Target, fibroblast growth factor 1 isoform X1 from Anabrus simplex (possibly one domain of it): MSTRSCVTVFVLLLSRLCIDRFEFTSGEWPQPVREGNPHFNRRLQLVSETGYYLTILPNGHVKGADEDSDPYTILDVLAAGVGKVKLRGVETGLYLAMDDRGILYGSDDHQDGSTVFIERPFAQYNTYESKEHRGWFVAIRKNGTAKPGPHTKLSQKSTKFLPVRGD

Starting design, an antibody Fv with heavy and light variable domains: VH: QVQLVQSGAEVKKPGASVKLSCKASGYTFTSHFIHWVRQAPGQSLEWLGWITPGTGYTQYSQKFQDRVTITRDTSARTSYMELSSLRSGDTAVYFCARRATPSPYWPLAYWGKGTLVTVSS VL: DIQMTQSPDSLAVSLGERATINCKSSQSLYYEGVDEDLLAWYQQKPGQPPKVLIYWASTRASGVPDRFSASGSGTDFTLTISSLQAADVAVYYCHQYLEDPLTFGQGTKVEIK

Residues are numbered sequentially along each chain. The site spans target strand residues G60–V62, G93, L94 and I103–Y105, and loop residues including P58, N59, E91, T92, R101, D108, D109, R141 and N143. Heavy CDR-H2 lies along target P58, T92 and D108, CDR-H3 covers target H61 and Y105, and the light chain reaches target R101, I103 and N143.

Every structure and binding outcome here comes from computation, not experiment. Each candidate is built on, and compared with, the working design, the best one so far.

## Candidate 1: heavy G54P

With heavy G54P, computed binding goes down sharply. The backbone of heavy G54, in CDR-H2, hydrogen bonds to target D108. Proline has no amide hydrogen to donate and restricts the loop's shape, either of which could explain the loss. The variant has no reliable pose, so its contacts are unknown.

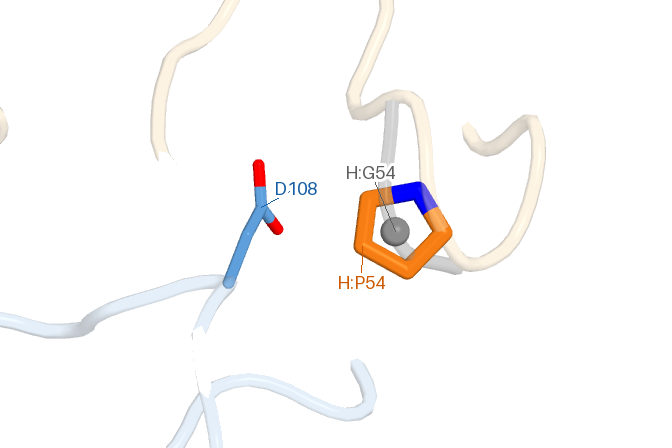
Heavy G54P beside target D108, with the old side chain gray, the new one orange and target residues blue. Dashes in these pictures mark polar contacts in a single prediction; the discussion ignores those that don't recur across predictions.

## Candidate 2: heavy F33L/T55L

Heavy F33L/T55L is predicted to destabilize the complex greatly. Heavy F33, in CDR-H1, rests against target N59 and L94, while heavy T55 touches target G93 and hydrogen bonds to D108 through backbone and side chain. Leucine offers neither the ring nor the hydroxyl. Again the pose is uncertain, and the two changes cannot be judged separately.

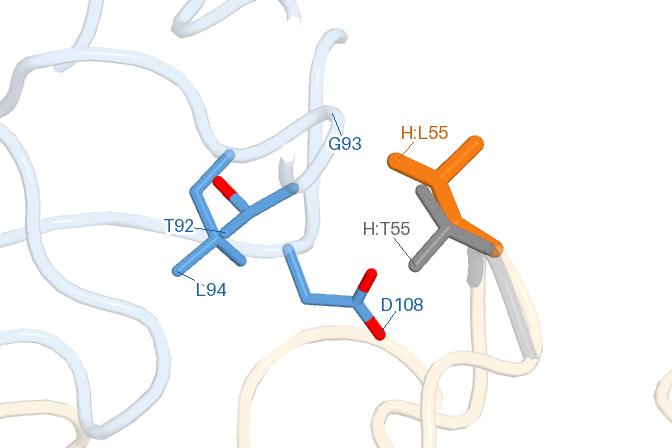
Heavy T55L, laid onto the earlier design's pose, with target T92, G93, L94 and D108.

## Candidate 3: heavy Y57W/W106V

The predicted effect of heavy Y57W/W106V is negative. In CDR-H2, tryptophan keeps the tyrosine's packing against target P58 and T92 and adds E91. In CDR-H3, heavy W106 only grazes target R101, and valine makes no lasting contact. Heavy S103 also leaves target Y105. The losses in CDR-H3 may outweigh the extra packing, but neither change is isolated.

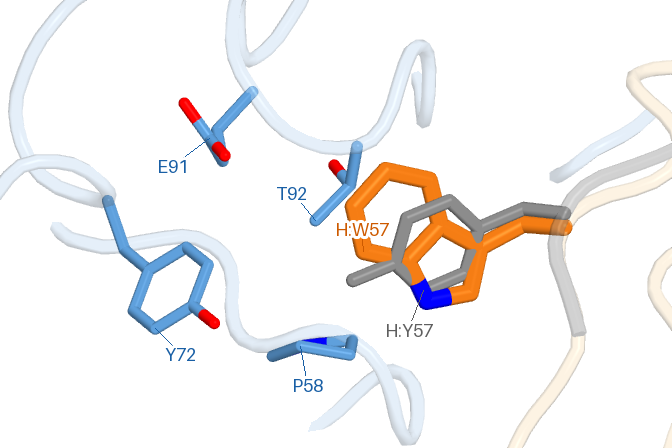
Heavy Y57W with target P58, Y72, E91 and T92.

## Candidate 4: heavy Y57R

Computed binding goes up by a large margin with heavy Y57R. Arginine gives up the ring's contact with target P58, stays against T92, and hydrogen bonds to the backbone of target E91 and T92. This loop seems to suit a long, flexible donor that can reach its carbonyls, which neither aromatic residue does. Elsewhere, light E32 gains a backbone hydrogen bond to target R141, and heavy T55 leaves target G93. This becomes the working design.

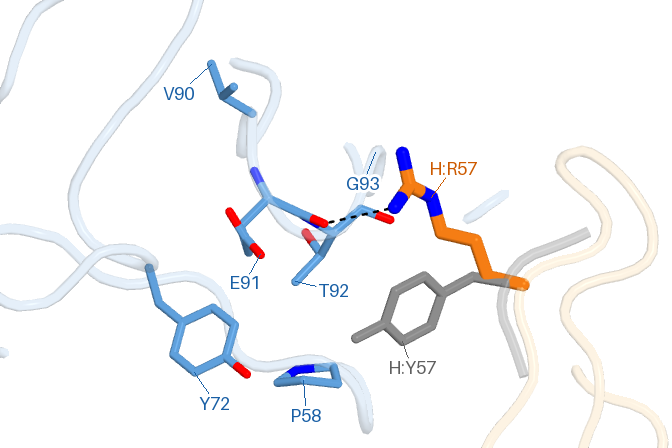
Heavy Y57R with target P58, Y72 and V90 through G93.

## Candidate 5: heavy W106D

Heavy W106D is predicted to stabilize the complex. In the working design, heavy W106 now lies against target R101, and aspartate replaces that packing with a salt bridge. Pairing with the arginine's charge is apparently worth more than covering it with a ring, and the earlier valine does neither. The change is carried forward.

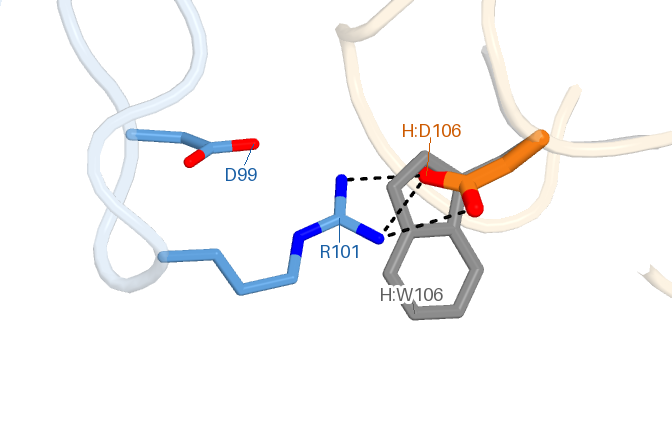
Heavy W106D with target D99 and R101.

## Candidate 6: heavy T52I/G54I

For heavy T52I/G54I, the predicted effect is strongly negative. Heavy I52 keeps the threonine's contact with target D108 and adds L94. Heavy I54 also presses against D108, but the backbone hydrogen bonds from heavy positions 54 and 55 to that aspartate disappear. Heavy S31 and light E32 pick up target D109 and T145, respectively. Surrounding a carboxylate with hydrocarbon while removing its donors is a likely cost.

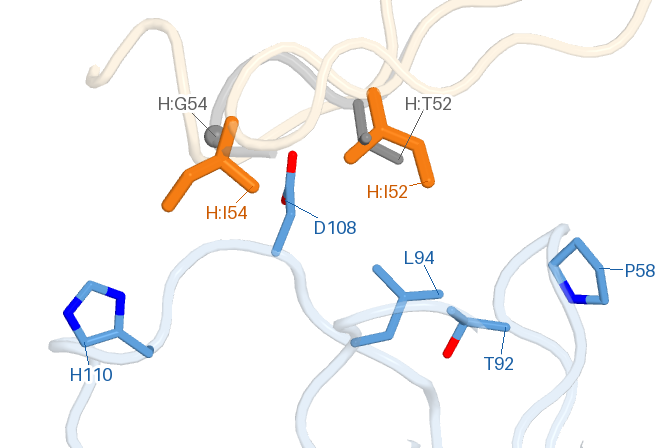
Heavy T52I/G54I with target P58, T92, L94, D108 and H110.

## Candidate 7: heavy T30E, light Y31E

With heavy T30E and light Y31E together, computed binding goes up. Heavy T30, in CDR-H1, only skims target D108 and D109, whereas glutamate settles against D109. Light position 31, in CDR-L1, stays marginal, shifting from target V62 and K63 to H61, and light E32 gains contact with target T145. These contacts explain the gain poorly, especially as one brings two acids together. Both changes join the working design, with the credit unresolved.

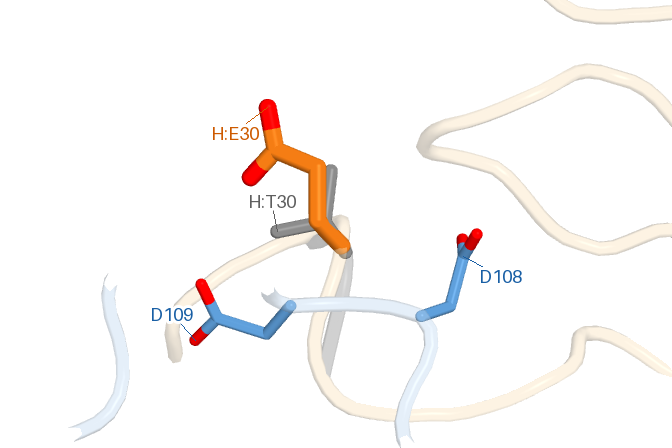
Heavy T30E with target D108 and D109.

## Candidate 8: heavy E30Y

Heavy E30Y leaves computed binding essentially unchanged. Tyrosine lies against target D109 just as glutamate does, which suggests that negative charge is not essential here. The working design keeps heavy E30.

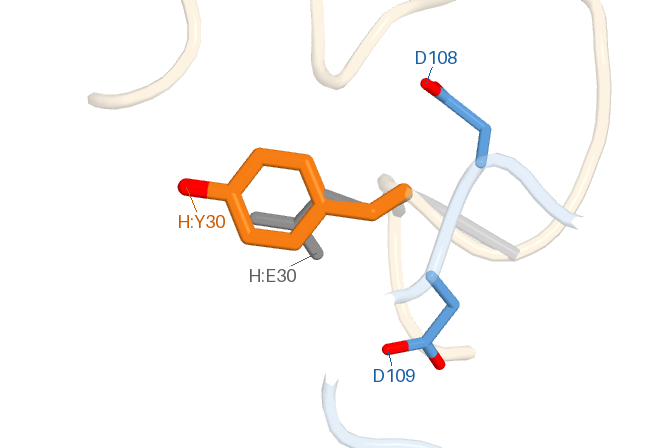
Heavy E30Y with target D108 and D109.

## Candidate 9: light G33K

Computed binding goes down steeply with light G33K. This CDR-L1 glycine sits lightly against target R141, T145, A146 and P148. Lysine packs against target V62, K63 and A146, while light E32 loses its backbone hydrogen bond to target R141 and light W56 loses a contact it has acquired with target I103. The added bulk may displace the loop, and its positive charge probably sits poorly near target K63 and R141.

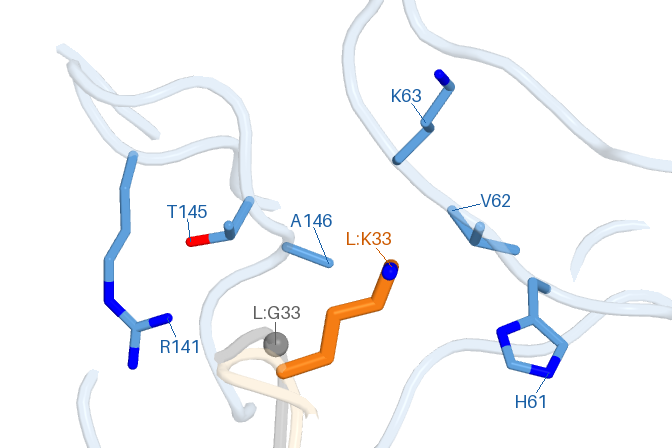
Light G33K with target H61, V62, K63, R141, T145 and A146.

## Candidate 10: light W56Y

The predicted effect of light W56Y is about neutral. In CDR-L2, tryptophan lies against target R101 and I103, whereas tyrosine hydrogen bonds to R101. Heavy S103 also loses contact with target Y105. The polar gain seems roughly to offset the lost packing, and light W56 stays.

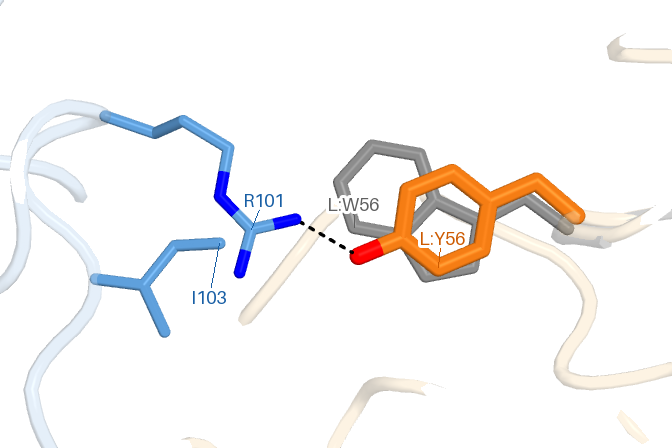
Light W56Y with target R101 and I103.

## Candidate 11: light D100Y

Light D100Y is predicted to destabilize the complex severely. The CDR-L3 aspartate hardly reaches target N59, and tyrosine makes fuller contact with it. However, heavy Y105 loses its hydrogen bond to the backbone of target V62. The ring may disturb how neighbouring CDR-H3 sits, so that a local gain costs more elsewhere.

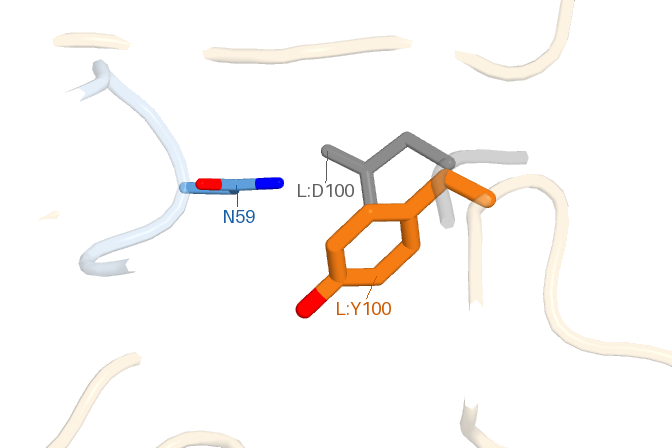
Light D100Y with target N59.

## Candidate 12: heavy G54V/P104Y

Under heavy G54V/P104Y, computed binding goes down. Valine keeps the backbone hydrogen bond to target D108 and packs against it, as heavy P53 and T55 now do. Heavy S31 gains a hydrogen bond to target D109.

In CDR-H3, heavy P104 nestles against target G60, H61 and Y105, whereas tyrosine meets N59 and H61. Heavy S103 leaves target Y105, and heavy Y105 loses its bond to target V62. The lost contacts point toward the proline replacement, although the pair cannot establish that.

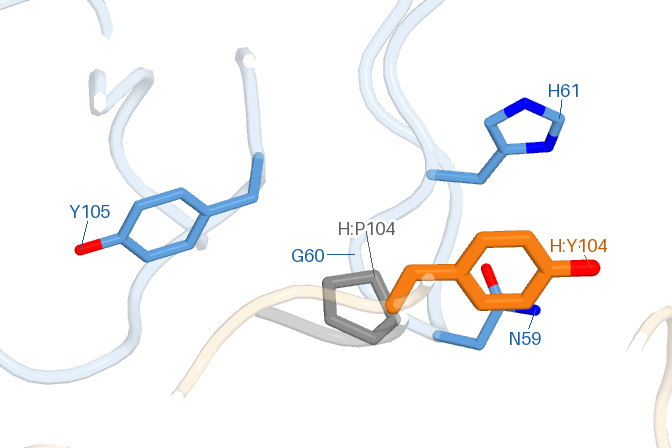
Heavy P104Y with target N59, G60, H61 and Y105.

## Candidate 13: heavy P104M, light E32K

Combining heavy P104M with light E32K has a negative predicted effect. Of the proline's partners, methionine retains only target H61, and heavy Y105 shifts its hydrogen bond from target V62 to H61. Light K32 keeps the glutamate's contact with target T145 but loses the hydrogen bonds to R141 and N143, although the light G33 backbone now bonds to R141. A looser CDR-H3 or the charge reversal near an arginine could be responsible.

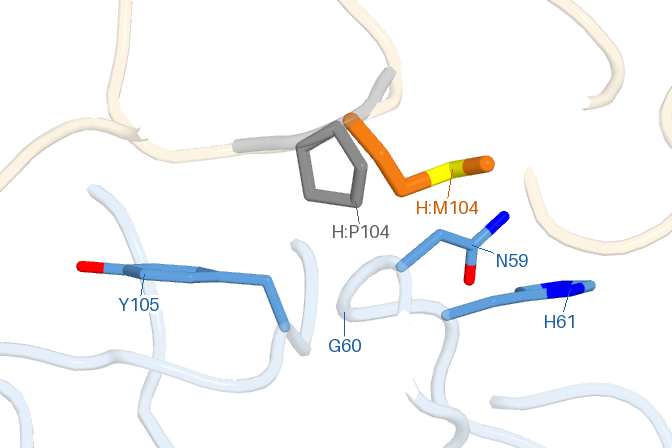
Heavy P104M with target N59, G60, H61 and Y105.

## Candidate 14: heavy T52I/D106N

Heavy T52I/D106N is predicted to destabilize the complex markedly. Isoleucine again adds target L94 to its contact with D108, but heavy T55 loses its hydrogen bonds to D108 and heavy E30 leaves target D109. Neutral asparagine gives up the salt bridge to target R101 and finds no stable partner. Both candidates with heavy I52 disrupt bonding at heavy T55, which casts suspicion on isoleucine, though it never appears alone.

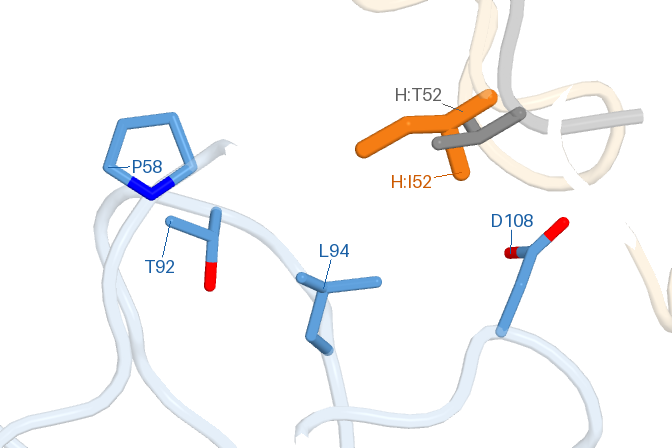
Heavy T52I with target P58, T92, L94 and D108.

## The resulting design

The best design overall is candidate 7, carrying heavy T30E/Y57R/W106D and light Y31E. Its computed binding is far above that of the start, and its interface is modelled with confidence.

Final sequence: VH: QVQLVQSGAEVKKPGASVKLSCKASGYTFESHFIHWVRQAPGQSLEWLGWITPGTGRTQYSQKFQDRVTITRDTSARTSYMELSSLRSGDTAVYFCARRATPSPYDPLAYWGKGTLVTVSS VL: DIQMTQSPDSLAVSLGERATINCKSSQSLYEEGVDEDLLAWYQQKPGQPPKVLIYWASTRASGVPDRFSASGSGTDFTLTISSLQAADVAVYYCHQYLEDPLTFGQGTKVEIK

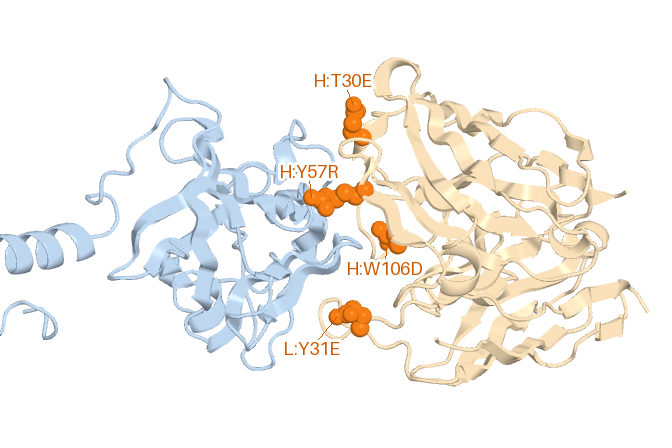
The whole final complex, with the target pale blue, the binder pale orange and side chains that differ from the start as orange spheres.

## What the target wants

The predictions most clearly favor arginine at heavy 57, bonding to the backbone of target E91 and T92, and aspartate at heavy 106, paired with target R101. Around target D108, they favor a compact, hydrogen-bonding loop of heavy T52, G54 and T55.

The modelled centre of the interface rests on rings: heavy F33 and W50 near target N59, heavy P104 against target G60, H61 and Y105, and heavy Y105 bonded to target V62. Light E32 and a small light G33 suit the target loop around R141. Heavy 30 accepts glutamate or tyrosine, and light 56 tryptophan or tyrosine.

The predictions argue against proline at heavy 54, lysine at light 33 and tyrosine at light 100. Less certainly, because these come in pairs, they discourage bulky hydrophobic residues around target D108 and replacing heavy P104 or light E32. Extra packing is repeatedly disfavored when it comes at the cost of existing hydrogen bonds.